Target, a bacterial HD domain-containing protein: MIPETQTQSRPLSPRFAHALTYAFHLHQHQLRKGSSVPYISHLMSVAALVLEDGGNEDAAIAALLHDAIEDQGGNATRNEIRKQFGDAVLRIVDACTESDETPKPSWKERKLRAIAQLQQAEPAIQRVILADKLHNLRCIWTDWQRQGDRVWQRFNASPADILWFYRACLDAVGDRFSSPMLIELRTLLTNLENSLDNLRGCLKSIACNVKHSEIPPSPP

Starting binder, a nanobody: QVQLVESGGGSVQAGGSLRLSCVASGDTFNTFIYGWFRQAPGKEREGVAALSPYDGETYYADSVKGRFTVSLDNAKNTVYLQMNSLKPEDTALYYCAAFEAVGGSYSLEDAIVYWGQGTQVTVSA

The site is mostly helical. It combines hydrophobic target residues such as W152, L196, L199, L203 and I206 with charged ones such as D149, R150 and R200. Numbering is sequential along each chain, not an antibody scheme. All structures and changes in binding here are computed, not measured.

Is Y to K at position 54, with Y to S at position 59, deleterious to binding?

Prediction: Yes, deleterious. Two CDR2 aromatic rings go at once, but neither the start nor this variant can be placed reliably on the target, so contacts cannot explain the decline. The start is kept.

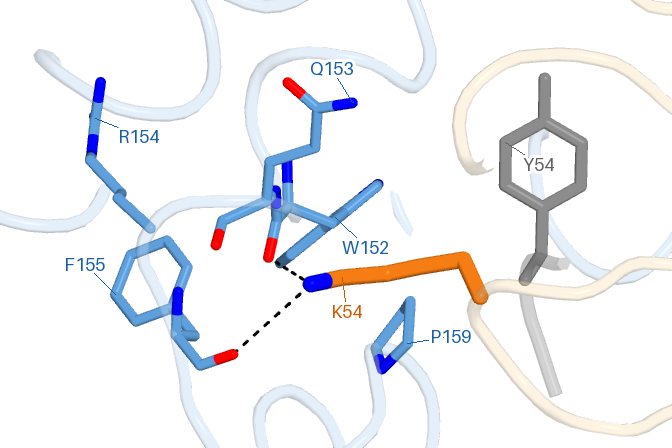
Y to K at position 54 near target W152, Q153 and P159, with the old binder overlaid on the new pose (old side chain gray, new orange, target blue). Throughout, dashed lines are the polar contacts of just the one model drawn; the discussion ignores those that don't recur across predictions.

Is binding better after T to H at position 31 and F to E at position 99, or not?

Prediction: No, it's worse. With the binding geometry still uncertain, these CDR1 and CDR3 edits allow no structural explanation. Both are dropped.

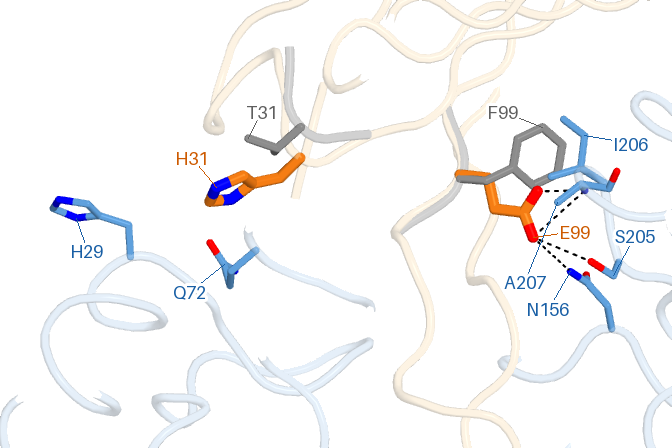
T to H at position 31 and F to E at position 99, with target N156, S205 and I206 and the old binder overlaid on the new pose.

Does the variant with D to Y at position 55 gain or lose affinity compared with the start?

Prediction: It gains a great deal and becomes the best design so far. The binder now has a credible placement. Its new CDR2 tyrosine hydrogen-bonds to target D149 and W152 and rests against P159, L196 and L199. An aromatic ring probably suits this largely hydrophobic pocket better than aspartate, which D149 could also repel.

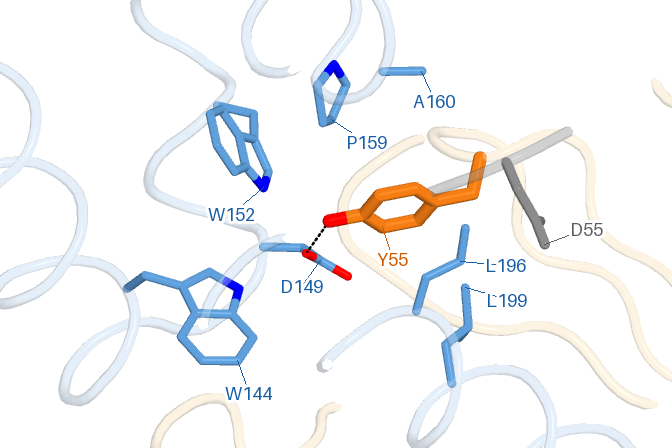
D to Y at position 55, with target D149, W152, P159, L196 and L199.

May I ask whether Y to W at position 55 is bad news for binding?

Prediction: No, it's good news, and the edit is carried forward. Tryptophan keeps the hydrogen bond to target D149, trades the one to W152 for packing, and reaches A160 and L163 as well. The larger ring seems to fill the pocket more completely.

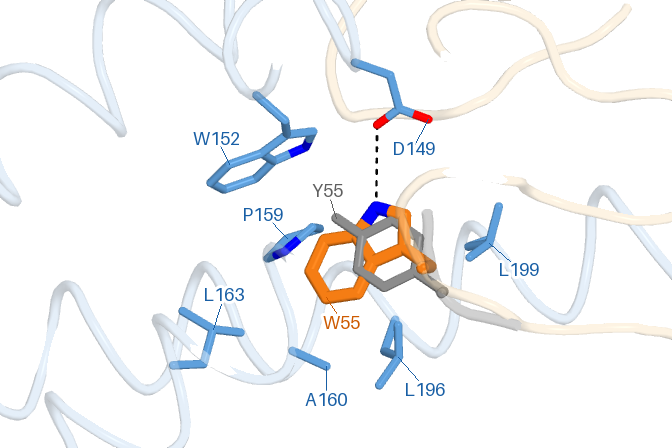
Y to W at position 55, with target D149, W152, A160 and L163.

Should Y to F at position 59 go into the affinity-maturation round?

Prediction: Optional; binding seems unaffected. Either ring lies against target L203, K204, A207 and C208, suggesting that the hydroxyl matters little. Binder Y106 gains a hydrogen bond to target W144 without evident benefit. Y59 stays.

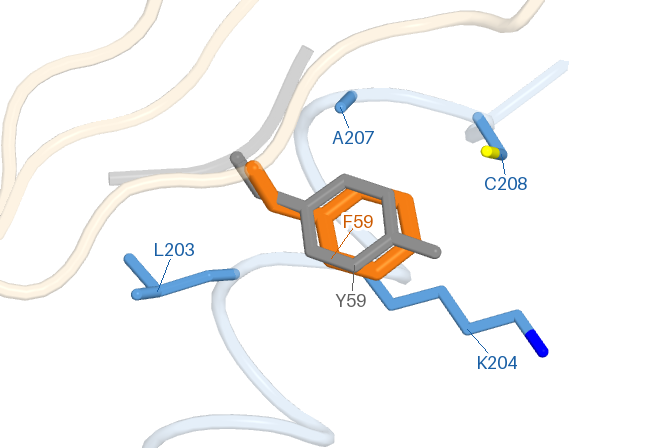
Y to F at position 59, with target L203, K204, A207 and C208.

Is Y to H at position 106 deleterious to binding?

Prediction: Yes, severely. This CDR3 tyrosine hydrogen-bonds to target D149 and touches W144, N198, L199 and C202. Histidine meets only S195 and N198, and the binder shifts, rearranging contacts in all three CDRs. The shorter side chain probably cannot span the same surface, and Y106 is retained.

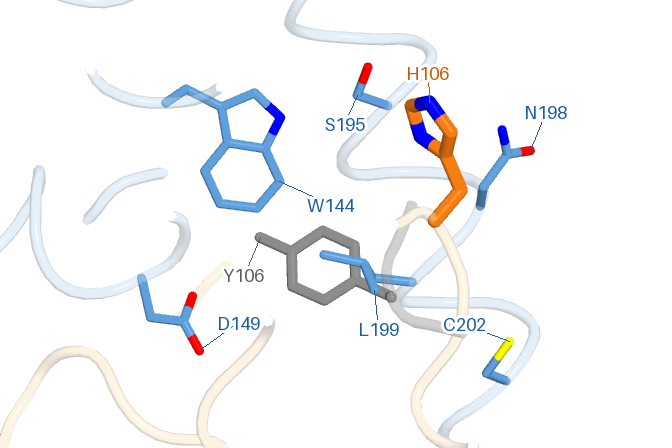
Y to H at position 106, with target W144, D149, S195 and N198.

Is binding better after Y to Q at position 54, or not?

Prediction: No, it's worse. Glutamine still touches target W152 and P159, but loses tyrosine's contacts with D149 and Q153, including a hydrogen bond to the Q153 backbone. A broad ring seems to cover this patch better than a flexible amide, so Y54 stays.

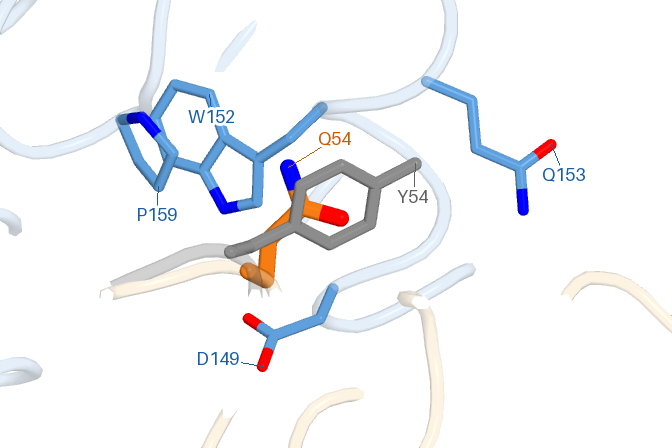
Y to Q at position 54, with target D149, W152, Q153 and P159.

Does the variant with F to R at position 29 and S to A at position 52 gain or lose affinity against the best design so far?

Prediction: It gains affinity, and both edits are kept. In CDR1, F29 has no stable partner, whereas R29 lies against target R150 despite their like charges. In CDR2, alanine touches target L199 just as serine does.

Elsewhere, binder I33 gains contacts with target C202, L203 and I206. Binder D27 loses its salt bridge to target R150, and binder T28 and T31 also lose contacts. The added hydrophobic packing may outweigh these costs, but neither edit can be credited alone.

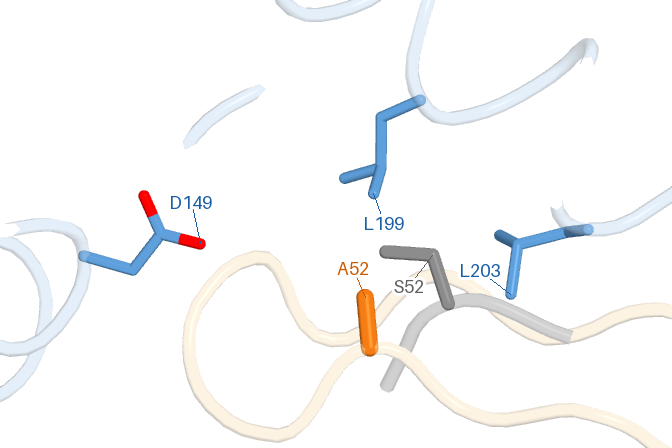
S to A at position 52, with target D149, L199 and L203.

May I ask whether F to V at position 32, with Y to F at position 59, is bad news for binding?

Prediction: Neither good nor bad. In CDR1, valine touches target D149 where phenylalanine touches C202. Binder F59 keeps the tyrosine's partners and adds target C208. The interface appears to tolerate the pair, but neither edit is adopted.

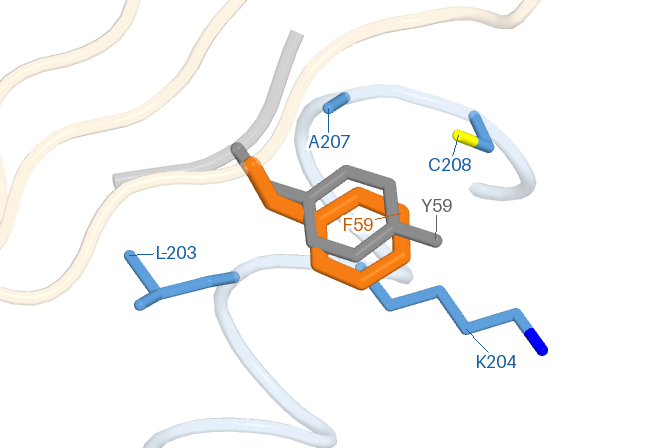
Y to F at position 59, with target L203, K204, A207 and C208.

Should Y to K at position 54, on its own, go into the affinity-maturation round?

Prediction: No; it seems to undermine binding. Lysine keeps contact with target D149 and adds W152 but gives up R150 and Q153, while binder W55 loses its packing against D149. Any attraction to the aspartate apparently fails to make up for the missing ring.

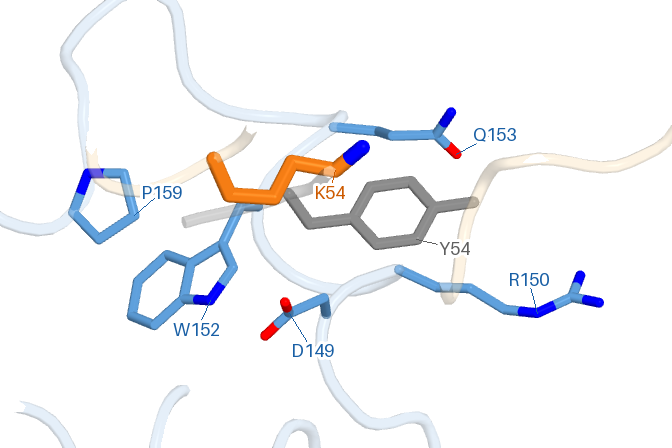
Y to K at position 54, with target D149, R150, W152 and Q153.

Is L to V at position 108 deleterious to binding?

Prediction: No, it is neutral. Both side chains reach target C202 and I206 from CDR3, so a smaller aliphatic group seems sufficient. New contacts from binder framework residues F37 and W115 to target I215 bring no clear gain, and L108 remains.

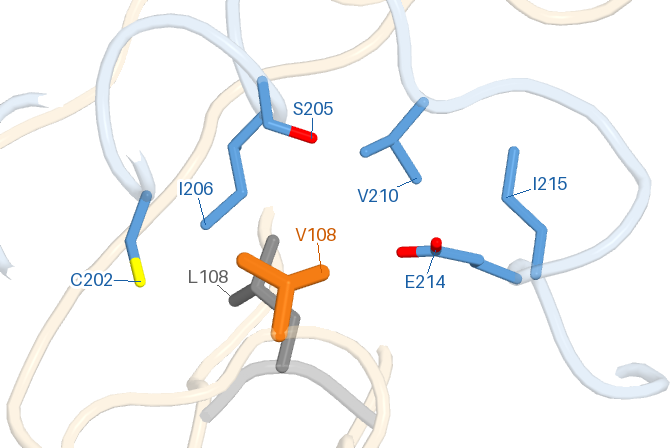
L to V at position 108, with target C202, I206 and I215.

Is binding better after Y to V at position 106 and L to W at position 108, or not?

Prediction: No, it's worse. Valine only grazes target W144 and D149 and cannot make tyrosine's hydrogen bond. Tryptophan keeps target C202 and I206 and adds S205 and H212. Losing Y106 is a plausible cause, in line with the histidine variant, though the bulky tryptophan could contribute. Both edits are discarded.

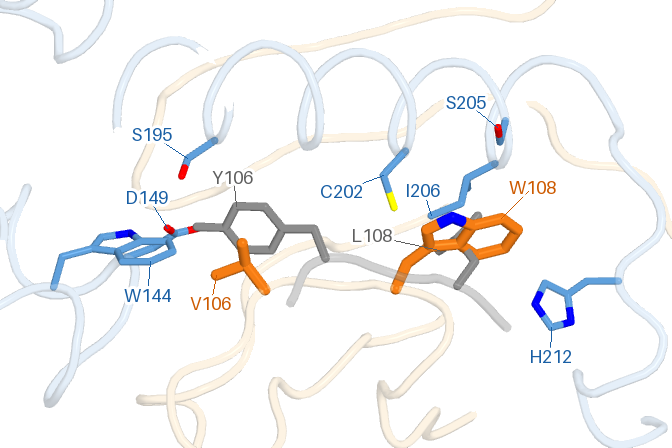
Y to V at position 106 and L to W at position 108, with target W144, D149, I206 and H212.

Does the variant with L to P at position 51 and W to F at position 55 gain or lose affinity against the best design so far?

Prediction: It loses heavily and is set aside. The binder no longer has a dependable placement. Phenylalanine lacks the ring NH that tryptophan can offer target D149. Binder L51 hardly reaches target L203, but proline could distort the backbone leading into CDR2. Either edit, or both, may be responsible.

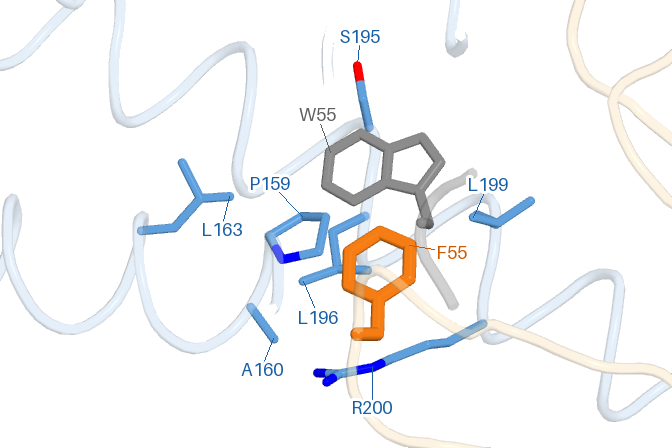
W to F at position 55, overlaid on the earlier design's pose, with target P159, L163, L196 and L199.

May I ask whether A to L at position 52 is bad news for binding?

Prediction: Yes, it's bad news, so A52 stays. Leucine touches target L203 as well as L199, and backbone hydrogen bonds appear elsewhere. However, binder Y106 loses its hydrogen bond to target D149, and binder I33 and E57 lose contact with target L199 and L196, respectively. The extra bulk probably unsettles its neighbors.

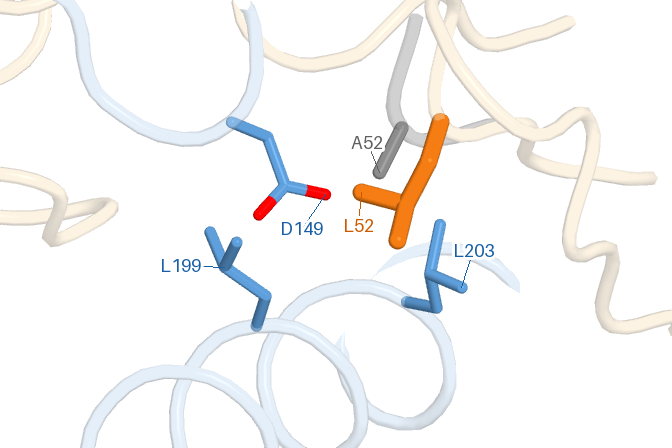
A to L at position 52, with target D149, L199 and L203.

The best design overall carries R29, A52 and W55 and is predicted to bind far better than the start: QVQLVESGGGSVQAGGSLRLSCVASGDTRNTFIYGWFRQAPGKEREGVAALAPYWGETYYADSVKGRFTVSLDNAKNTVYLQMNSLKPEDTALYYCAAFEAVGGSYSLEDAIVYWGQGTQVTVSA

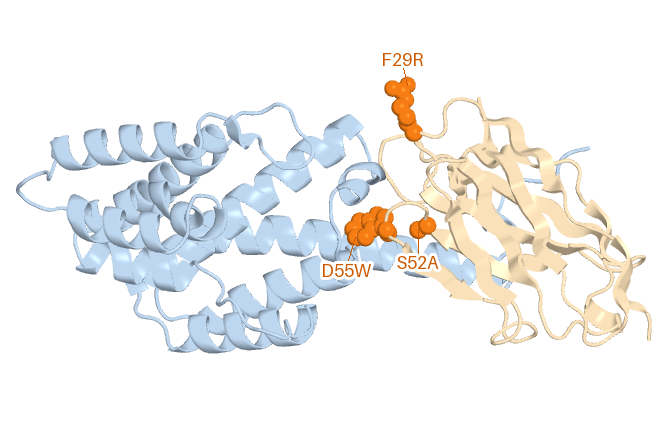
The final complex, with the target pale blue, the binder pale orange and side chains that differ from the start as orange spheres.

What does this target want from a binder?

The predictions favor a large aromatic residue at binder position 55, preferably tryptophan, that hydrogen-bonds to target D149 and fills the pocket of W152, P159, L163, L196 and L199. They also favor tyrosine at binder position 106, a second hydrogen-bond partner for D149, and at position 54, beside target Q153.

Along the target helix from L199 to A207, the preferred binder has a small residue at position 52 and hydrophobic packing from I33, with Y or F at 59 and L or V at 108. Binder R29 and A52 are supported only as a pair.

The predictions argue against aspartate at 55, glutamine or lysine at 54, histidine at 106 and leucine at 52, and against pairing V106 with W108 or P51 with F55. Extra contacts alone do not reliably improve predicted binding, especially when those around target D149 are lost.